# Mutations in a minibinder against a bacterial DUF4258 domain-containing protein

Target, a bacterial DUF4258 domain-containing protein: MPTFLSYKEDKMSSFEPPYFEIVTPLGIKVRTTLSHWTKIITIKHPIMAGQENIVKQTLQFPTEIRRSKTDLDVYLYYKYQLPYFVCVVAKHLNRDGFIITAYRTNNIKRGDLIWTT

Starting binder and first parent: MSEKELKELRAFVSVKSEELIRELKNGNLDIARDILRQIAQAIVYATSDEYEELLEEEDEEDQ

Here is the predicted structure of the unmutated complex.
């Protein structure tokens, strides 16, 4: 059984505020932490390093939003940045969202189209 | 996810669940909502690599 005092100290030390938060056209407040964003840009998709502003724009003013068929709580926010697209993938829970990943792609064939400009 | 990472996630969620129940008993609904959000965030980030692997069926770009 974890002690109350131990949890209280861990809670304070383990709490990580959002690095950024954006309300999307679906009314969902989507966010990430610095530690998770760092994982994205150092391990998963290094081309996204320094691209916080385009990720924010993709969430706030997407060209289209698609819903994953694999997980119905997952949404793919696309922004056309020809000759490529930016995709921000987020899991929604109620009115909150959490960035799973973000990347550049040449292909939008994923999920069901649910929203477009 | 390793057995160690899963054990750490389980411990975190266990502690936060106790806190959530306590805040609900105290009527601190805004705090309770924040604790729920913290639990959900931890799970989403812990499973994010597995979800990216599942995107291959429909969302994988050719690299």
């Amino acid at each position: 059984m974890p002690t109350f005092l131990s949890y209280k100290e861990d809670k304070m030390s383990s709490f990580e505020p959002p690095y950024f938060e954006i309300v999307t056209p679906l009314g969902i407040k989507v966010r990430t932490t610095l530690s998770h964003w760092t994982k994205i840009i150092t391990i998963k998709h290094p081309i996204m390093a320094g691209q916080e502003n385009i990720v924010k724009q993709t969430l706030q003013f997407p060209t289209e939003i698609r819903r994953s068929k694999t997980d119905l709580d997952v949404y793919l926010y696309y922004k056309y940045q020809l000759p490529y697209f930016v995709c921000v993938v987020a899991k929604h829970l109620n009115r909150d969202g959490f960035i799973i990943t973000a990347y550049r792609t040449n292909n939008i064939k994923r999920g069901d189209l649910i929203w477009t400009t | 996810m390793s057995e160690k990472e899963l054990k750490e996630l389980r411990a975190f969620v266990s502690v936060k669940s106790e806190e959530l129940i306590r805040e609900l008993k105290n009527g601190n609904l805004d705090i309770a909502r924040d604790i729920l959000r913290q639990i959900a965030q931890a799970i989403v980030y812990a499973t994010s690599d597995e979800y990216e692997e599942l995107l291959e069926e429909e969302d994988e770009e050719d690299q």

All structures and mutation effects described here are computed predictions, not measurements.

## V to E at position 44 and Y to L at position 45

In the parent, V44 rests against target K91 and F98, and Y45 against target H36 and F98. Carrying both mutations, the binder is predicted to attach far less firmly, and the parent is kept. No reliable pose emerges. A charge beside the target's F98 ring may be costly, but the two mutations are not tested separately.

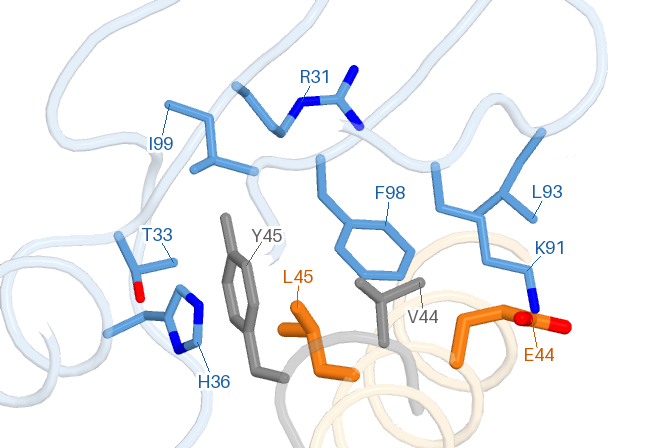
V to E at position 44 and Y to L at position 45, with old side chains gray, new ones orange and target residues, including H36, K91 and F98, blue. Here and below, any dashes link polar atoms that lie close in one sampled model; the text counts only contacts that most of the models share.

## E to D at position 56 and D to N at position 62

Neither parent residue has a lasting contact with the target. After these mutations, the predicted affinity is about the same, so neither is adopted. The pose shifts, with binder N62 just grazing target I47 and R104 and binder D56 still unengaged. Little seems to be at stake at either position in this parent.

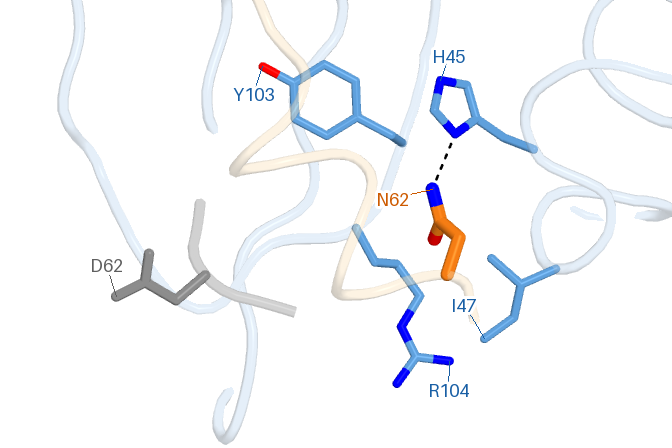
D to N at position 62, with the parent superimposed on the new pose and target H45, I47, Y103 and R104 shown.

## Y to F at position 45 and A to R at position 46

Binder Y45 lies against target H36 and F98, while binder A46 has no steady partner. If the binder undergoes both mutations, its complex is expected to form about as readily, and the parent stands. Binder F45 keeps those contacts and adds target T32 and T33, while the arginine stays free. The tyrosine hydroxyl appears dispensable here.

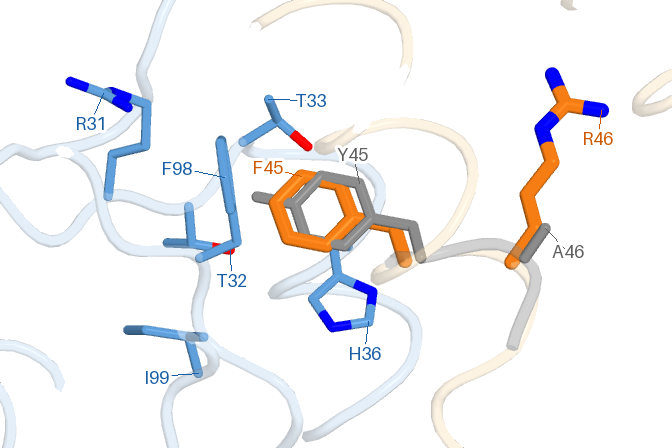
Y to F at position 45 and A to R at position 46, with target T32, T33, H36 and F98.

## E to D at position 58 and E to F at position 61

Binder E58 only brushes target K69, K109, R110 and G111, and binder E61 forms a salt bridge with target R110. In the prediction, the pair seems to matter little for binding, and it is not carried forward. Binder D58 now lies against target R110, and F61 against target H45 and Y103. The new packing may offset the lost salt bridge.

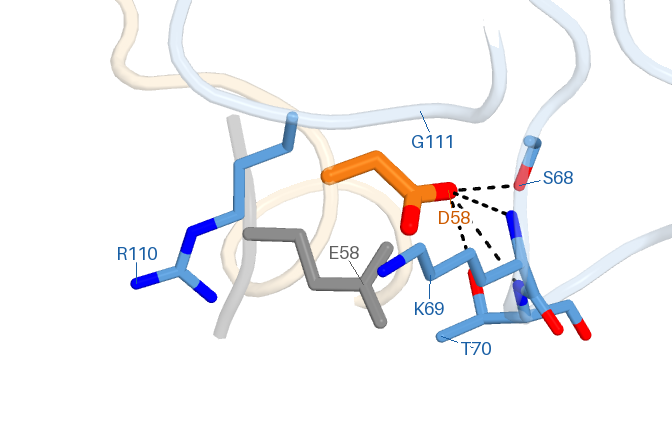
E to D at position 58, with target S68, K69, T70, R110 and G111.

## Q to W at position 41 and E to Q at position 61

The parent's Q41 sits against target F98, and its E61 pairs with target R110. With these mutations, the binder is expected to attach less firmly, and the parent is retained. The modelled placement is uncertain. Since losing the glutamate is tolerated in the preceding design, the bulky tryptophan is the likelier cause.

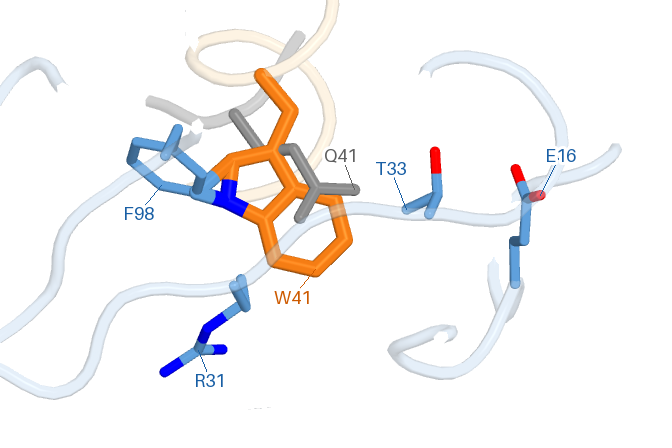
Q to W at position 41, with target E16, R31, T33 and F98.

## V to G at position 15 and D to L at position 59

V15, in the binder's first helix, makes no consistent target contact, whereas D59, in its second, forms a salt bridge with target R110. After both mutations, the computed affinity is essentially unchanged, and the parent stays. Binder L59 still touches target R110, and binder Y45 gains target T33. Packing may make up for the missing charge pair.

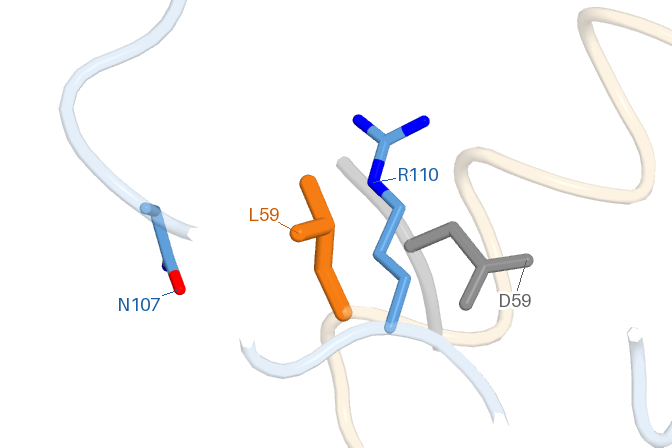
D to L at position 59, with the parent superimposed on the new pose and target N107 and R110 shown.

## S to W at position 48 and D to Y at position 59

Binder S48 sits against target I100, and binder D59 pairs with target R110. If the binder takes both aromatic residues, its complex is predicted to form far less readily, and the design is dropped. No dependable pose is found. Position 59 tolerates leucine, which suggests that tryptophan overfills the serine's space, though the tyrosine could contribute.

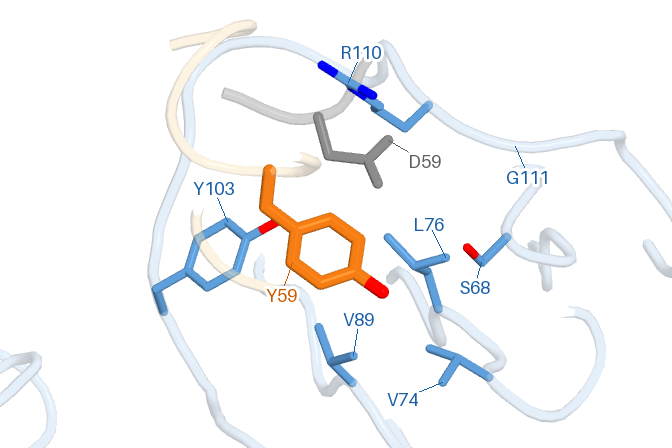
D to Y at position 59, with target residues including L76, Y103 and R110.

## D to S at position 34 and E to N at position 52

Binder D34 has no regular target partner. Binder E52 touches target K44 and T101 and hydrogen bonds to the latter. As modelled, the mutations seem to hurt binding greatly, so the parent is kept. The pose is unresolved. The shorter, neutral asparagine probably cannot replace a glutamate that reaches a hydrogen bond beside a lysine.

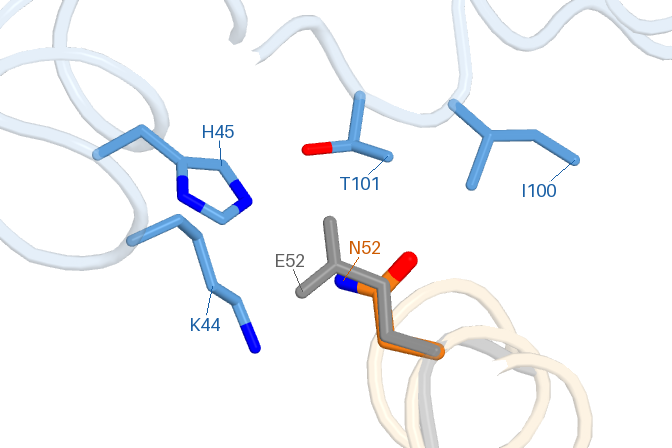
E to N at position 52, with target K44, H45, I100 and T101.

## R to W at position 37 and E to S at position 52

Binder R37 lies on target F98 and forms a salt bridge with target D96, although the target's like-charged R31 is close. Binder E52 contacts target K44 and T101. Carrying these mutations, the binder is predicted to hold less firmly, and neither is kept. Its placement is too uncertain to assign contacts. Losing either charged side chain could be responsible.

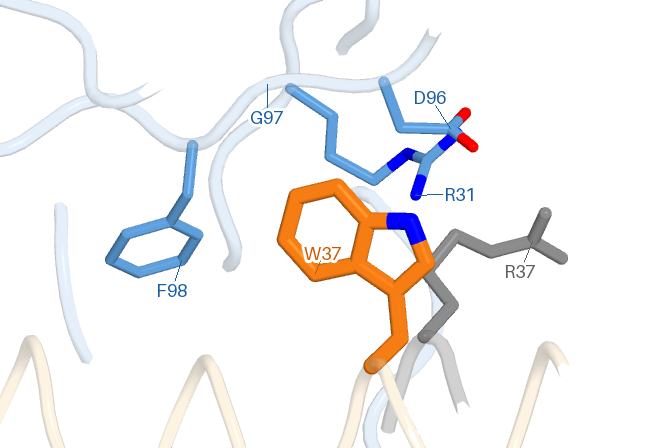
R to W at position 37, with target R31, D96, G97 and F98.

## Q to N at position 41 and E to Y at position 58

Binder Q41 meets target F98, while binder E58 skims the target loops bearing K69 and R110. After the two mutations, the predicted affinity is much lower, and the parent remains. No trustworthy pose results. Asparagine may be too short to reach the target's ring, or tyrosine too large for the space between the loops.

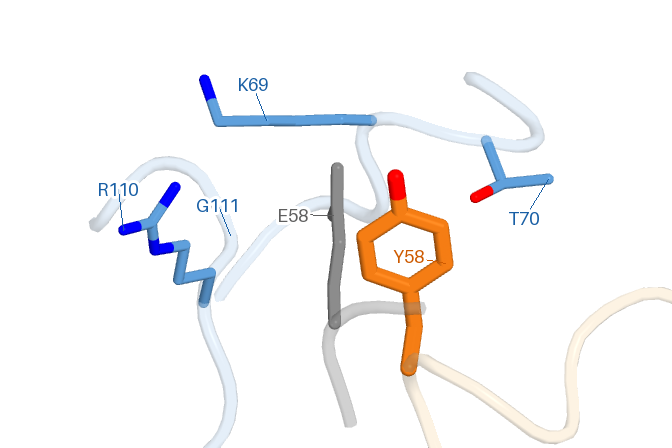
E to Y at position 58, with target K69, T70, R110 and G111.

## R to P at position 22 and A to L at position 40

Binder R22 does not steadily engage the target, and binder A40 rests on target F98. With both replaced, the complex is expected to form less readily, and the design is set aside. The binding geometry is unclear. Proline may disrupt the first helix, and leucine may crowd a site that accommodates alanine.

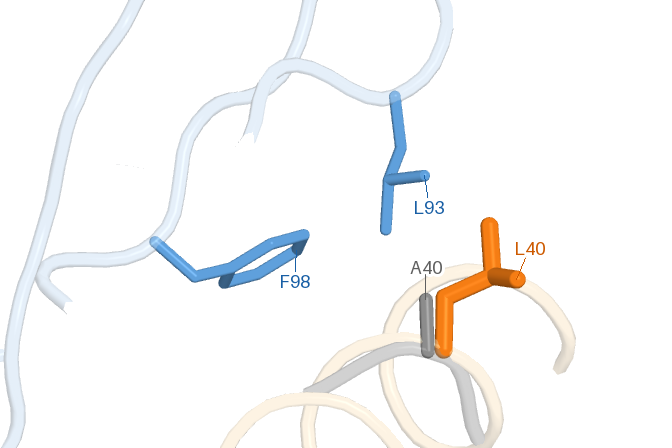
A to L at position 40, with target L93 and F98.

## E to V at position 18 and I to E at position 43

Neither E18 in the binder's first helix nor I43 in its second has a persistent target contact. In the prediction, these mutations seem to help binding greatly, and this design becomes the parent.

Neither new residue makes a steady contact, but the pose shifts: binder Q41, V44 and Y45 gain packing against target T33, I100 and K39, respectively. Direct contacts of the mutated residues do not explain the gain. One or both may instead alter how the helices settle on the target.

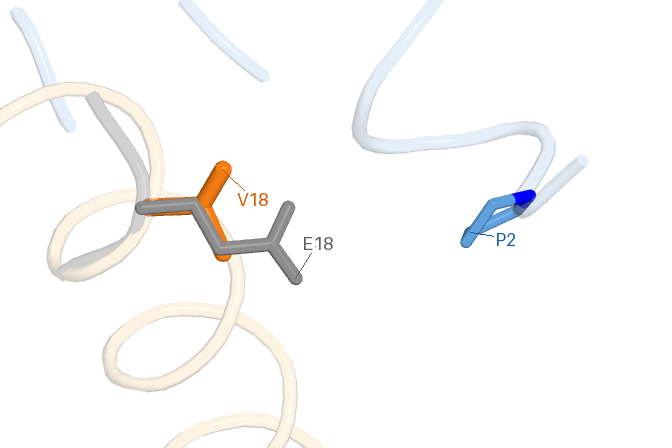
E to V at position 18, with target P2.

## Q to L at position 38 and Y to F at position 51

In the new parent, Q38 touches target F15, and Y51 lies against target K91 and I100, hydrogen bonding to the lysine. Carrying both mutations, the binder is predicted to attach far less firmly, so the parent is unchanged.

Binder L38 still meets target F15, while F51 contacts target D71, V74 and I100 without the hydrogen bond. The pose moves and the packing just gained at binder positions 41, 44 and 45 disappears, although Y45 returns to target F98. The missing hydroxyl may help fix the pose, but a role for the leucine is not excluded.

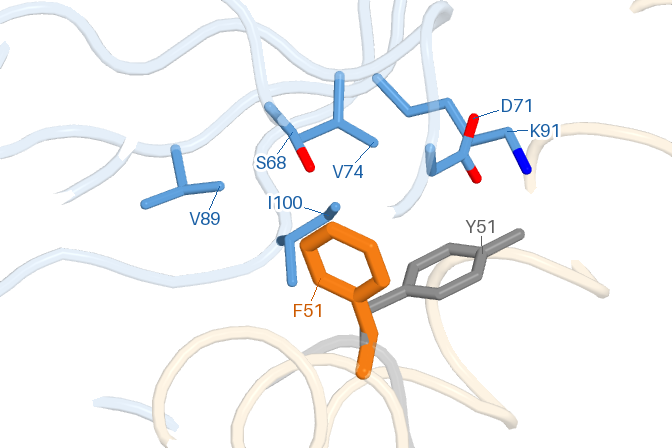
Y to F at position 51, with target D71, V74, K91 and I100.

## Y to R at position 45 and Y to L at position 51

Binder Y45 leans on target H36 and K39, and binder Y51 on target K91 and I100. After both tyrosines are replaced, the modelled affinity is lower, and the parent is kept. Binder R45 touches target S35 and H36 but brings a positive charge near target K39, while binder L51 retains only target I100. Repulsion and the lost lysine contact plausibly outweigh new hydrogen bonds from binder Q41 and D59 to the backbone of target E16 and R110.

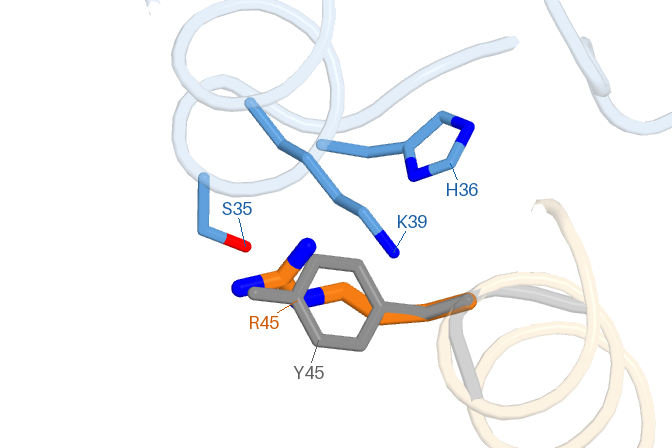
Y to R at position 45, with target S35, H36 and K39.

## Y to T at position 51 and E to Y at position 52

Binder Y51 hydrogen bonds to target K91. Its neighbor E52 forms a salt bridge with target K44, hydrogen bonds to target H45 and touches target T101. If the binder undergoes both mutations, its complex is predicted to form much less readily, and the design is discarded.

Binder T51 contacts only target I100, and Y52 lies on target T101 and Y103. The pose shifts, and binder positions 41, 44 and 45 again lose packing. The new ring seems a poor substitute for the lost polar interactions.

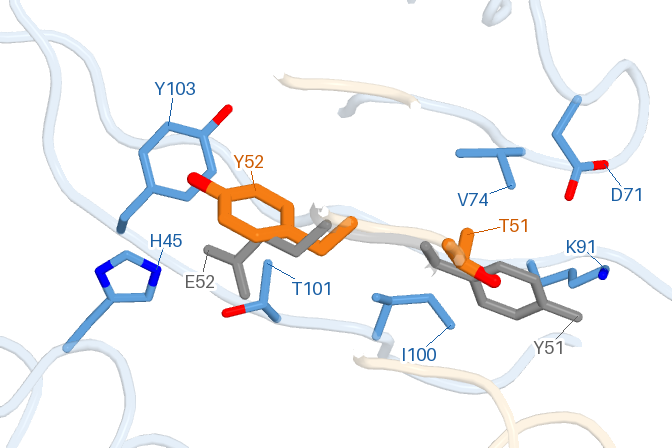
Y to T at position 51 and E to Y at position 52, with target H45, K91, I100, T101 and Y103.

## F to Y at position 12 and D to N at position 62

Binder F12 touches target S14, while binder D62 forms a salt bridge with target K69 and rests on target R110. As computed, the mutations seem to hurt binding, and the parent stays.

Binder Y12 has no steady contact, and N62 hydrogen bonds to target K69 and the backbone of target K109. Binder Q41 loses target T33, and binder Y45 trades target K39 for T33. The same asparagine is tolerated in the starting binder, where it has no salt bridge to break, so charge may matter only in this pose. The tyrosine could also be the cause.

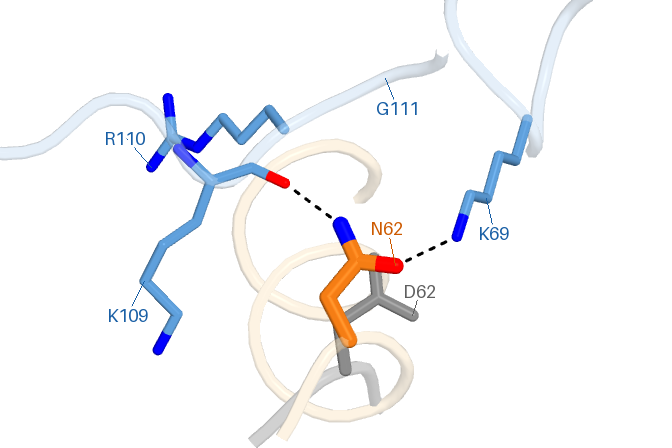
D to N at position 62, with target K69, K109, R110 and G111.

## Y to N at position 45 and L to H at position 54

Binder Y45 contacts target H36 and K39, and binder L54 scarcely reaches target T70. Carrying these mutations, the binder is predicted to attach more firmly, and both are adopted.

Binder N45 hydrogen bonds to target T33 and still touches target H36. Binder H54 settles against target T70 and D71, hydrogen bonding to the aspartate. Elsewhere, binder E43 and D59 gain salt bridges with target K91 and R110, and binder S48 switches its hydrogen bond from target K39 to K44. Both new side chains appear to suit their polar surroundings, though their shares of the gain are unknown.

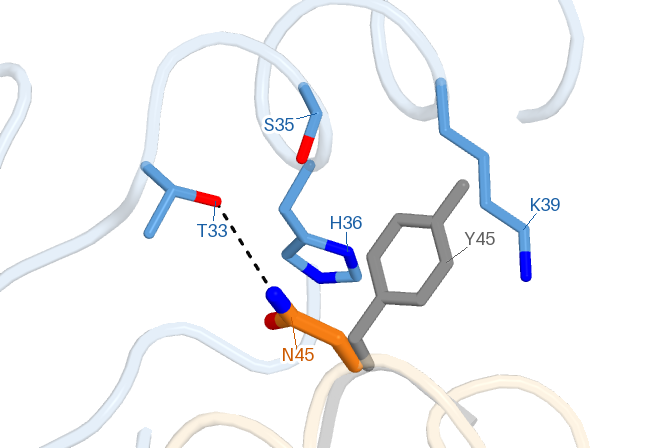
Y to N at position 45, with target T33, S35, H36 and K39.

## The final design and what the predictions favor

The best design overall: MSEKELKELRAFVSVKSVELIRELKNGNLDIARDILRQIAQAEVNATSDEYEEHLEEEDEEDQ

It carries E to V at position 18, I to E at position 43, Y to N at position 45 and L to H at position 54. It is predicted to bind far better than the starting binder, with a confidently modelled interface.

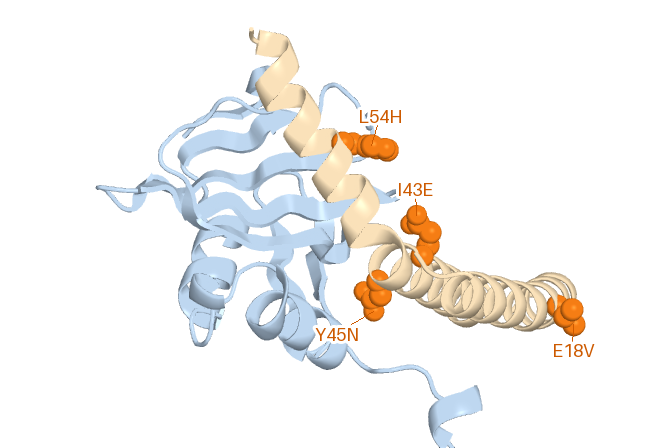
The final complex, with the target pale blue, the binder pale orange and side chains that differ from the start as orange spheres.

The predictions favor an interface carried by the binder's second helix. Binder R37, A40, Q41 and V44 surround target F98, with R37 also pairing with target D96, while binder V44, S48 and Y51 cover target I100. This region appears to prefer compact side chains at binder positions 40, 44 and 48, arginine at 37 and glutamine at 41.

Around that nonpolar center, the predictions favor hydrogen-bonding side chains: binder N45 for target T33, Y51 for target K91 and H54 for target D71. Acidic residues answer the target's positive charges, with binder E43, D49, E52, D59 and D62 reaching target K91, K39, K44, R110 and K69, respectively. Binder E58 adds hydrogen bonds to target S68 and T70.

The predictions disfavor designs that add bulk at binder positions 40, 41 or 48, put an acid at 44 or a positive charge at 45, or replace Y51 or E52. Because every design changes two residues at once, each of these preferences remains an inference.